# Nanobody variants against an Amphi-Trp domain-containing protein

The target is an Amphi-Trp domain-containing protein from Halobacteria.

Target sequence: MVEDRTTDGKRIAQLLSSEVSSREDSGLDGLEVVNADADVEPSADGELAYEIAFREDGDETTDGDDGDAVLAEVYVHDERVRVEFRERVDAAADAAEEVGLRVRPKAVRPPRTLVFVEDGAEVKRATDVFVAVL

Starting nanobody, numbered sequentially along its chain: QVQLVESGGALVQPGGSLRLSCAASGRTSSIFAMRWYRQAPGKEREWVAYIDFLLKFTLYEDSVKGRFTISRDDARNTVYLQMNSLKPEDTAVYYCAADAFYRYRKVTYWGQGTQVTVSS

Modelled complex:
Amino acid sequence: MVEDRTTDGKRIAQLLSSEVSSREDSGLDGLEVVNADADVEPSADGELAYEIAFREDGDETTDGDDGDAVLAEVYVHDERVRVEFRERVDAAADAAEEVGLRVRPKAVRPPRTLVFVEDGAEVKRATDVFVAVL
Amino acid sequence: QVQLVESGGALVQPGGSLRLSCAASGRTSSIFAMRWYRQAPGKEREWVAYIDFLLKFTLYEDSVKGRFTISRDDARNTVYLQMNSLKPEDTAVYYCAADAFYRYRKVTYWGQGTQVTVSS
Repeated sequence: MVEDRTTDGKRIAQLLSSEVSSREDSGLDGLEVVNADADVEPSADGELAYEIAFREDGDETTDGDDGDAVLAEVYVHDERVRVEFRERVDAAADAAEEVGLRVRPKAVRPPRTLVFVEDGAEVKRATDVFVAVL
Repeated sequence: QVQLVESGGALVQPGGSLRLSCAASGRTSSIFAMRWYRQAPGKEREWVAYIDFLLKFTLYEDSVKGRFTISRDDARNTVYLQMNSLKPEDTAVYYCAADAFYRYRKVTYWGQGTQVTVSS
């Protein structure tokens, strides 16, 4: 897809979703976009637009026992996206620094890694972070 | 498991309009996005437009922005490409593609193509 230089947070999240979903490299086949909110309205604090989850095999767990299904949450701000990794948090931080994305730890239990995507040109680098943590 | 049939390709004069259709059948509930591509003679196939079913947005290749519109009819499992202000450079075989989940992986299905010719 053609690189987009938008700074609109919702558009950045849409671009990221299309890269995770349509990239045919073997590393991303195991991920899917779930819990998507097509009507999300960005805010200063960030609103959840979708999650990126590990794709389950054919043996789904029973209700309420999901294990490590969600890799990251994707929040939209007015002029950026915040990717909040719930899994592989150290690997995500290392990969994001390697590709030059802004990274912050979130001091919660369990810990999370925040990776920021601040324009459409950074979307491919964010996709590379997802490849690296798998 | 998913079959795609394009239609609507025709010969048209410059400045004219066409509407292409891509009808999906089979296991269509697993489709999460659909795309249009085109291939001119002697050139590589290039992406034209994308419509996402999850977040409900569209993307366009720069040379077609403002002239082409991708849209979806959920009731018919059909995606359209409305092409306005056609130019000789738009001459190509147009292909529909659908991205779907199958078992534990993503799969892309392709149609057979429909010919669009823009010429005086």

Every structure and outcome here is a computed prediction, and none rests on a measurement.

## The CDR2 and CDR3 contacts

Q: With the starting nanobody as the working design, what does L55F in CDR2 do?

A: It is predicted to weaken binding greatly. Leu55 rests against the target's Ala36, in a loop, and Tyr50, in a strand. Phenylalanine is also hydrophobic, but its larger, rigid ring may not fit there. No reliable bound arrangement emerges, and the change is dropped.

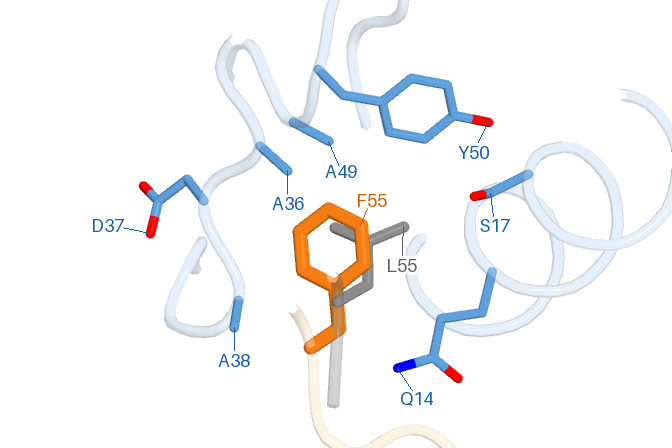
L55F overlaid on the working design's pose near target Ala36 and Tyr50, with the old side chain gray, the new one orange and target residues blue. Each close-up shows one of several predicted models, with close polar atoms joined by dashes; only those that persist from model to model count as bonds in the text.

Q: How does R103W in CDR3 fare?

A: It comes out far behind in the prediction. Arg103 makes a backbone hydrogen bond to the target's Arg55. Tryptophan could in principle do the same, so this contact does not explain why the candidate lacks a dependable pose.

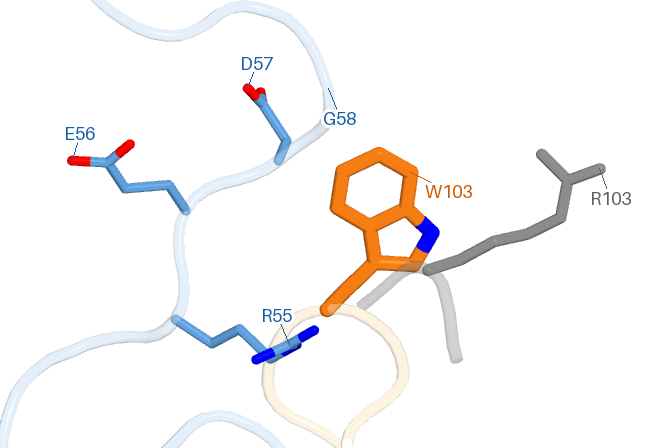
R103W overlaid near target Arg55, Glu56 and Asp57.

Q: What happens with L59F in CDR2?

A: Computed binding goes down sharply. Leu59 meets Leu15 on a target helix, pairing two aliphatic side chains. An aromatic ring may crowd this spot, though the new complex is too uncertain to show it.

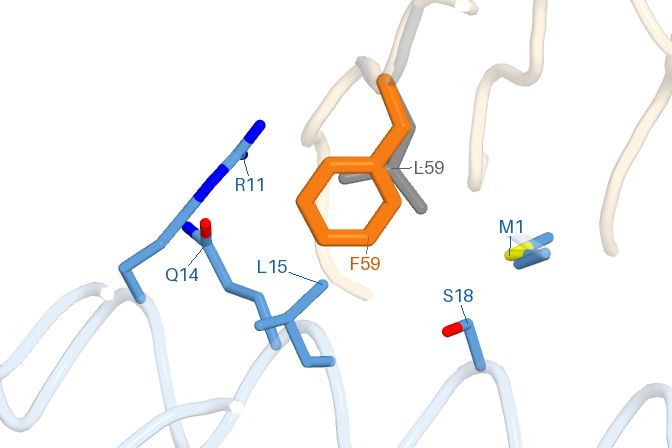
L59F overlaid near target Arg11, Leu15 and Ser18.

Q: What comes of pairing F57H in CDR2 with Y104Q in CDR3?

A: This candidate is expected to be a much weaker binder. Phe57 lies against the target's helical Gln14 and Ser18, and Tyr104 against its Asp57 and Gly58. Both replacements offer less nonpolar surface, but their contacts are uncertain and their effects cannot be separated.

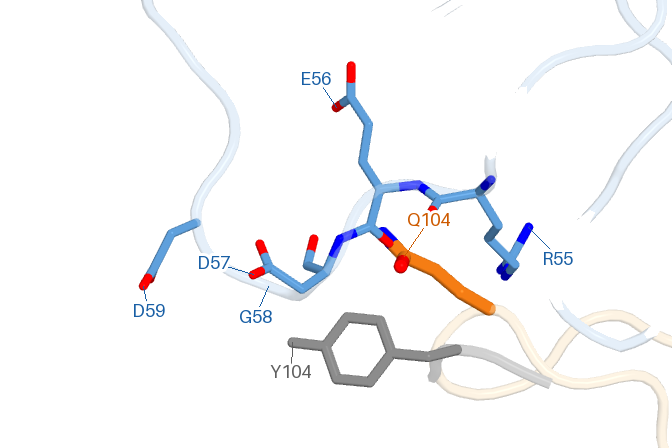
Y104Q overlaid near target Asp57 and Gly58.

Q: And R35H in CDR1 together with K106S in CDR3?

A: The pair falls far behind in the prediction. Arg35 only grazes the target's Glu24, whereas Lys106 hydrogen-bonds to the backbone of target Val20, Leu28 and Leu31 and leans on Ser21. The lysine seems to have more to lose, but this candidate has no trustworthy pose and isolates neither change.

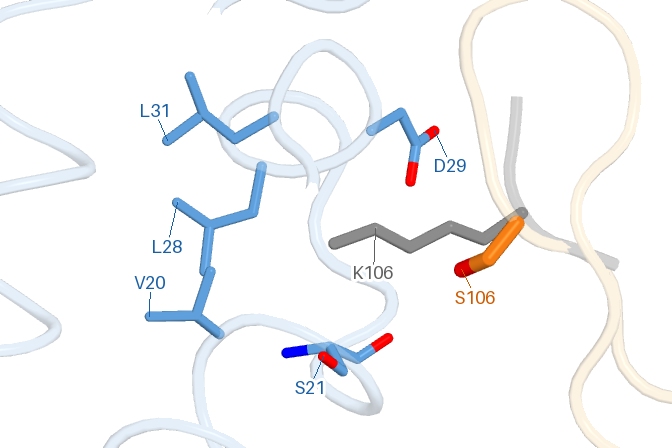
K106S overlaid near target Val20, Leu28 and Leu31.

Q: What is the effect of F57L in CDR2?

A: Computed binding drops steeply, and the nanobody's placement becomes uncertain. Leucine keeps the position hydrophobic but lacks the flat ring that covers the target's Gln14 and Ser18. This suggests that the helix surface calls for shape as well as hydrophobicity.

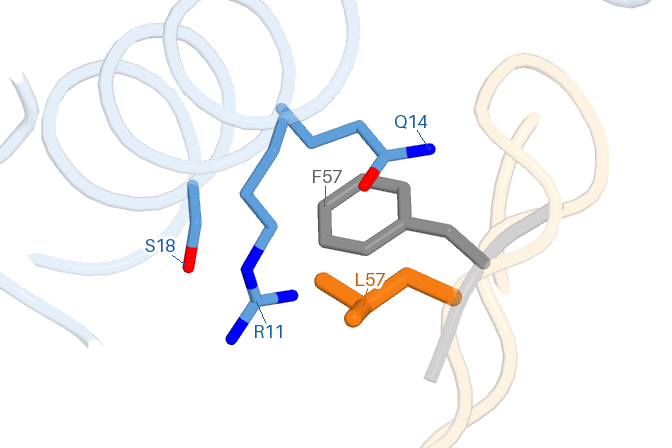
F57L beside target Arg11, Gln14 and Ser18.

Q: How do F57E in CDR2 and Y102S in CDR3 perform together?

A: They are predicted to weaken binding severely, leaving no credible pose. Glutamate puts a charge where Phe57 covers the target helix, and burying it would probably be costly. Tyr102 has no consistent target contact, although an effect on CDR3's shape cannot be excluded.

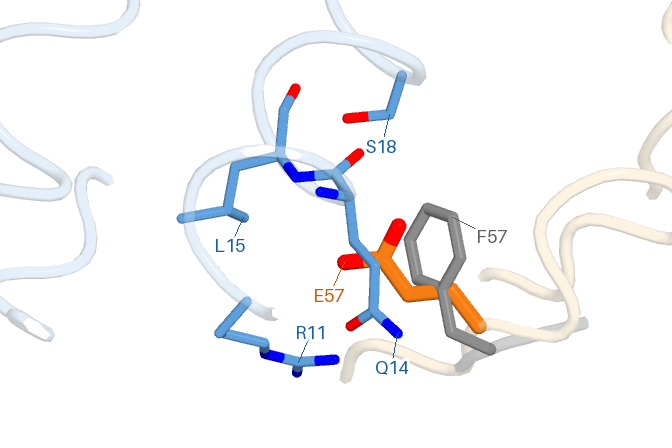
F57E overlaid near target Gln14, Leu15 and Ser18.

Q: What does K106S do alone?

A: It comes out far behind in the prediction, with no reliable pose, even though Arg35 is intact. Lysine's long chain carries an amino group to the target backbone at Val20, Leu28 and Leu31. Serine can donate a hydrogen bond too, but is probably too short to reach.

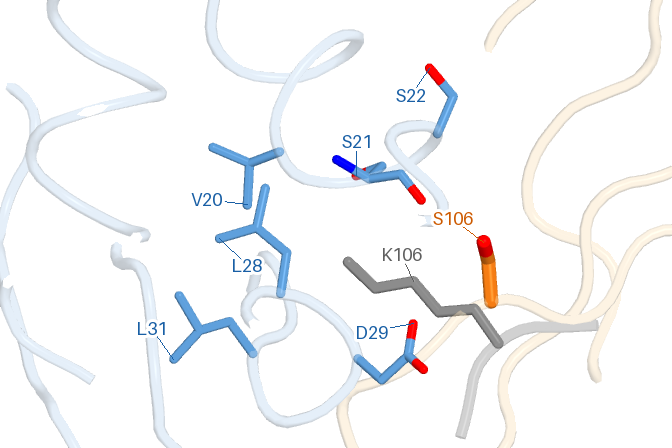
K106S overlaid near target Val20, Ser21, Leu28 and Leu31.

Q: Where does F57N leave the nanobody?

A: A much weaker binder is expected. Asparagine's small polar amide probably cannot replace the ring's broad contact with target Gln14 and Ser18, and the model settles on no convincing complex.

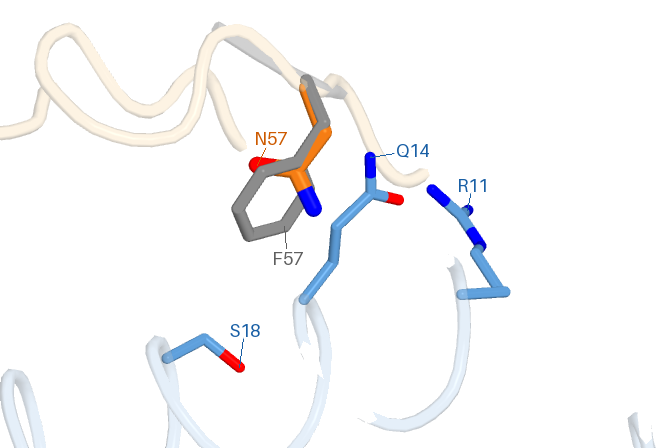
F57N overlaid near target Arg11, Gln14 and Ser18.

Q: What about T58R, next door in CDR2?

A: Computed binding goes far down. Thr58 forms a backbone hydrogen bond to Arg11 on the target helix. Arginine might bring like charges together or alter the local backbone shape, but without a dependable pose the cause stays open.

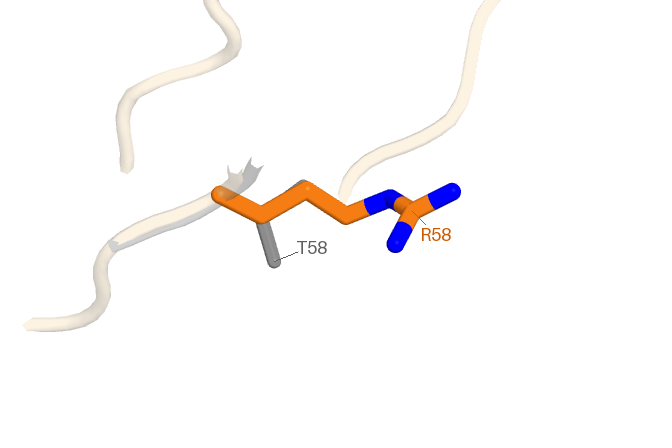
T58R overlaid on the working design's pose, with no target residue near enough to draw.

Q: How does K106R compare with the working design?

A: Predicted binding is about the same. Lysine's hydrogen bonds to the backbone of target Val20, Leu28 and Leu31 give way to arginine's with the backbone of Ser21 and Arg23. Arg106 still touches Ser21, and adds packing and a backbone-to-backbone bond with target Asp29, which also gains a salt bridge to the binder's Arg105. Another long, positive donor thus seems acceptable, but it brings no clear gain and lysine stays.

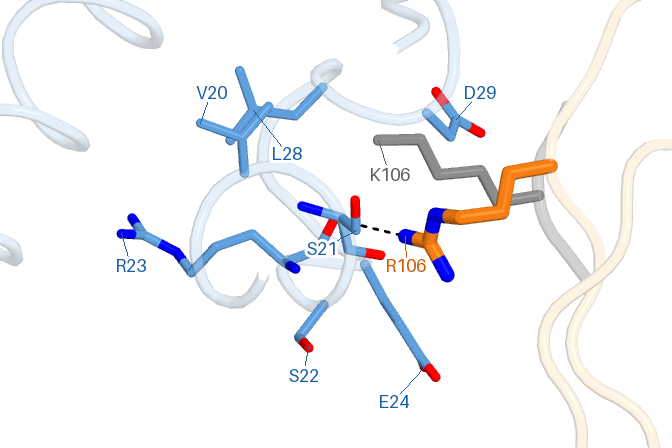
K106R beside target Ser21, Arg23 and Asp29.

Q: What follows when F57H is combined with F101R in CDR3?

A: The combination is predicted to weaken binding greatly and cannot be placed with confidence. Histidine makes the helix-facing ring smaller and more polar. Phe101 sits against target Glu32 and Arg55, where arginine could attract one and repel the other. Either change may be responsible.

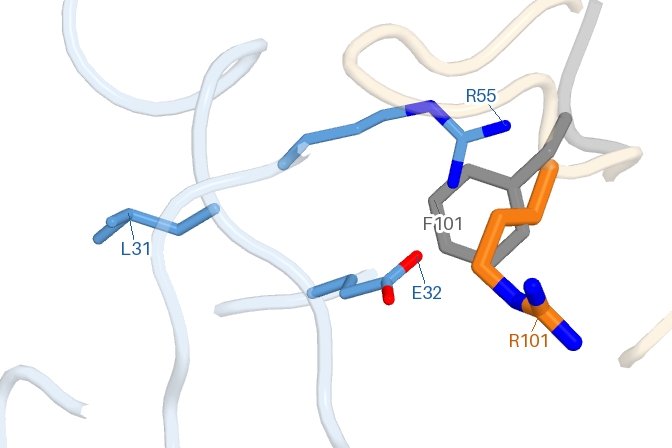
F101R overlaid near target Leu31, Glu32 and Arg55.

Q: How does a candidate with F32Y in CDR1 and F57T fare?

A: It trails far behind in the prediction, with no settled pose. Tyrosine adds a hydroxyl where Phe32 meets the target's helical Ser21, while threonine removes the ring over Gln14 and Ser18. The loss fits the other Phe57 replacements, so little can be concluded about F32Y itself.

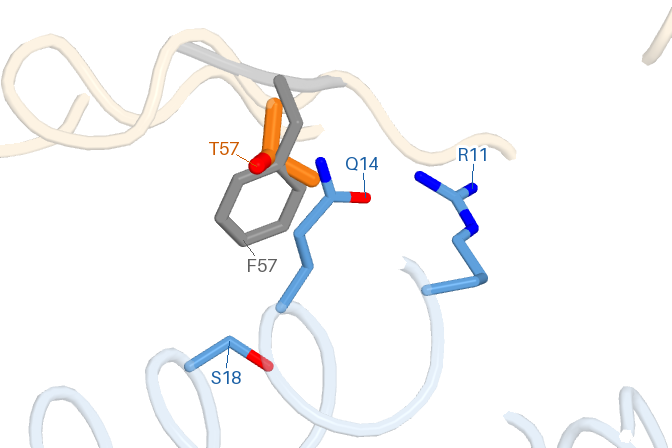
F57T overlaid near target Arg11, Gln14 and Ser18.

Q: What do L55F and F57N do in combination?

A: Computed binding falls heavily, as it does with each alone, and the pose is unreliable. Extra bulk near target Ala36 and Tyr50 apparently cannot make up for a smaller side chain at Gln14 and Ser18. The starting nanobody remains the working design.

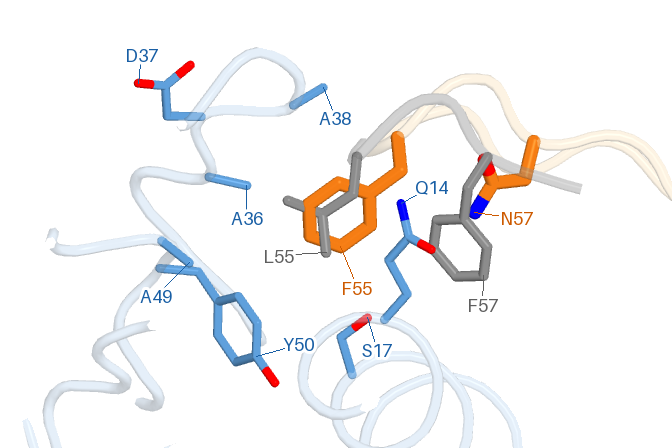
L55F and F57N with target Gln14, Ala36 and Tyr50.

## CDR3 around target Ser22 and Asp29

Q: What results from D99L and Y104G, both in CDR3?

A: Together they are predicted to strengthen binding greatly, and this candidate becomes the working design. Asp99 only brushes the target's helical Ser22, whereas Leu99 packs against it. Tyr104's contact with target Asp57 and Gly58 disappears, and Gly104 lightly touches Asp29 and Gly30 instead. The binder's Lys106 gains a hydrogen bond to the backbone of target Arg23 and a backbone-to-backbone bond with Asp29, while its Phe101 loses contact with target Arg55.

Leucine may be easier to bury than aspartate against this acidic target, and glycine may let the loop settle differently. Neither change is tried alone, so the credit belongs to the pair.

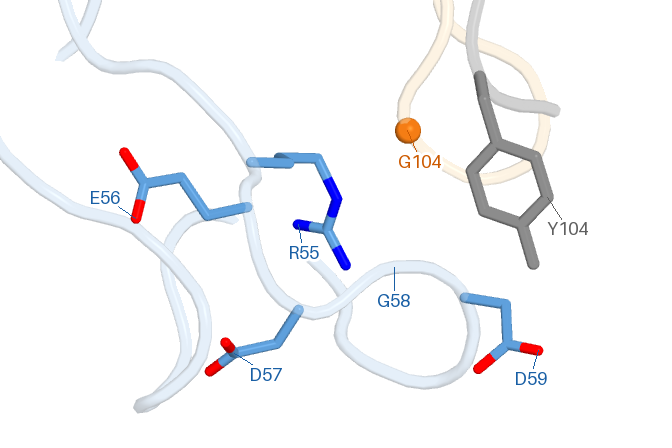
Y104G beside target Arg55, Asp57 and Gly58.

Q: On this working design, what does K106Y do?

A: It is expected to make a far weaker binder. Lys106 now hydrogen-bonds to the backbone of target Val20, Ser21, Arg23, Leu28 and Leu31, besides contacting Asp29. A stiff, neutral tyrosine probably cannot reproduce that network. No reliable pose results, and lysine is kept.

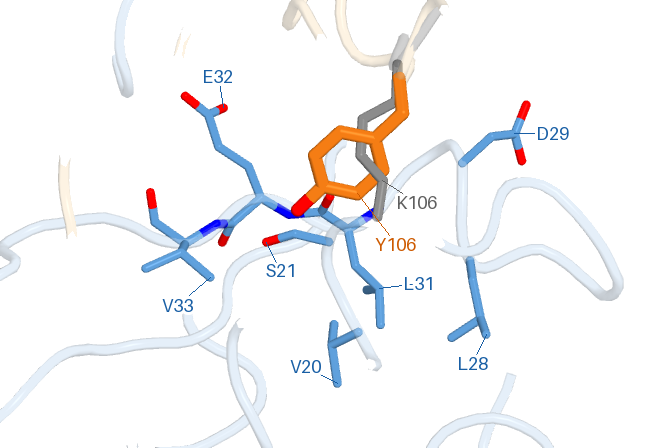
K106Y overlaid near target Val20, Ser21, Leu28 and Leu31.

## The surface around target Glu32, Val33 and Tyr50

Q: How does L55F fare with Leu99 and Gly104 in place?

A: Computed binding again goes down sharply, so leucine stays. Leu55 touches target Ala36 and Tyr50, and Phe55 extends this to Gln14, Asp37, Ala38, Val40 and Ala49. However, the binder's neighbouring Leu54 loses its contact with target Val33. The ring may push this part of CDR2 out of position, so touching more residues need not mean a better fit.

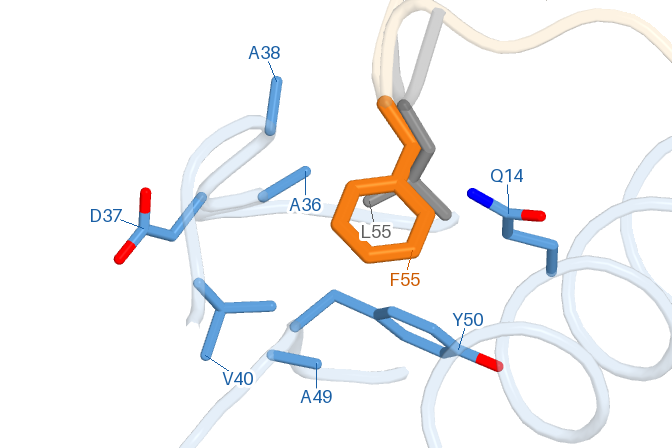
L55F among target Ala36, Ala38, Val40 and Tyr50.

Q: What does F101N in CDR3 do?

A: It comes out ahead in the prediction and is carried forward. Phe101 rests against Glu32 on a target strand, and Asn101 keeps that contact while adding a hydrogen bond to it. An amide probably suits this acidic residue better than a nonpolar ring does. The gain comes even though the binder's Lys106 loses its bond to the backbone of target Ser21.

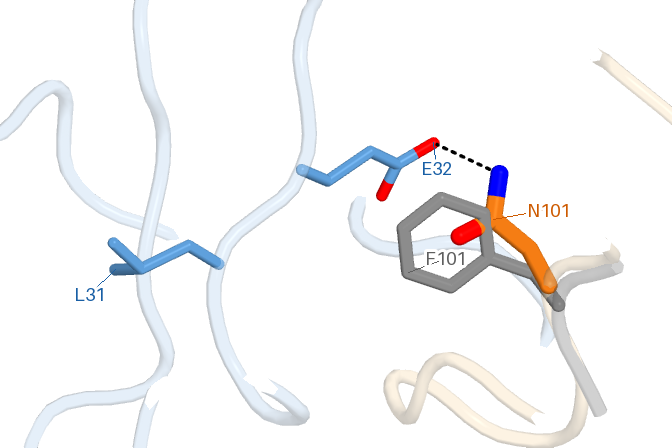
F101N beside target Leu31 and Glu32.

## The interface as a whole

The best design overall carries D99L, F101N and Y104G. It is predicted to bind far more strongly than the starting nanobody, and its interface is modelled with confidence.

Final sequence: QVQLVESGGALVQPGGSLRLSCAASGRTSSIFAMRWYRQAPGKEREWVAYIDFLLKFTLYEDSVKGRFTISRDDARNTVYLQMNSLKPEDTAVYYCAALANYRGRKVTYWGQGTQVTVSS

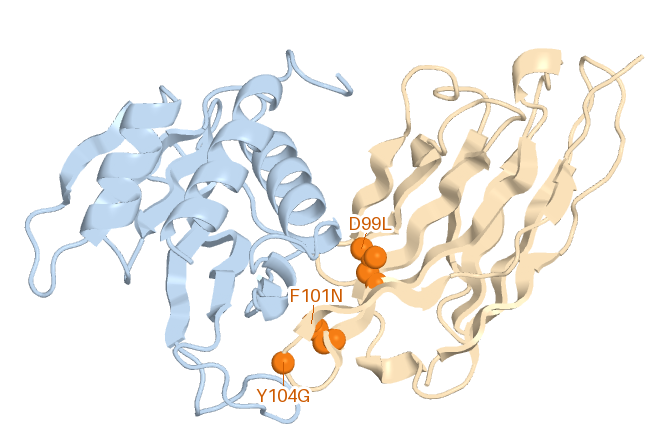
The final complex, with the target pale blue, the binder pale orange and the side chains that differ from the start as orange spheres.

In CDR2, the predictions favor closely fitted hydrophobic side chains: Phe57 over the target's Gln14 and Ser18, Leu59 against its Leu15, and Leu55 against its Ala36 and Tyr50. They also favor keeping Thr58, with its backbone bond to target Arg11.

In CDR3, they favor a long, positive hydrogen-bond donor at position 106, either lysine or arginine, to reach the target backbone. Asparagine is preferred at 101, facing target Glu32, and Leu99 and Gly104 are favored as a pair, although Leu99's packing against target Ser22 is not among the final contacts. Polar links support the final model, joining binder Arg35 to target Ser22, Lys65 to target Glu3, Arg105 to target Asp29 and Thr108 to target Glu24.

The predictions argue against enlarging the binder's Leu55 or Leu59 to phenylalanine, replacing Phe57 with smaller or polar residues, and putting serine or tyrosine at 106. They also disfavor T58R and R103W, for reasons the contacts leave unclear.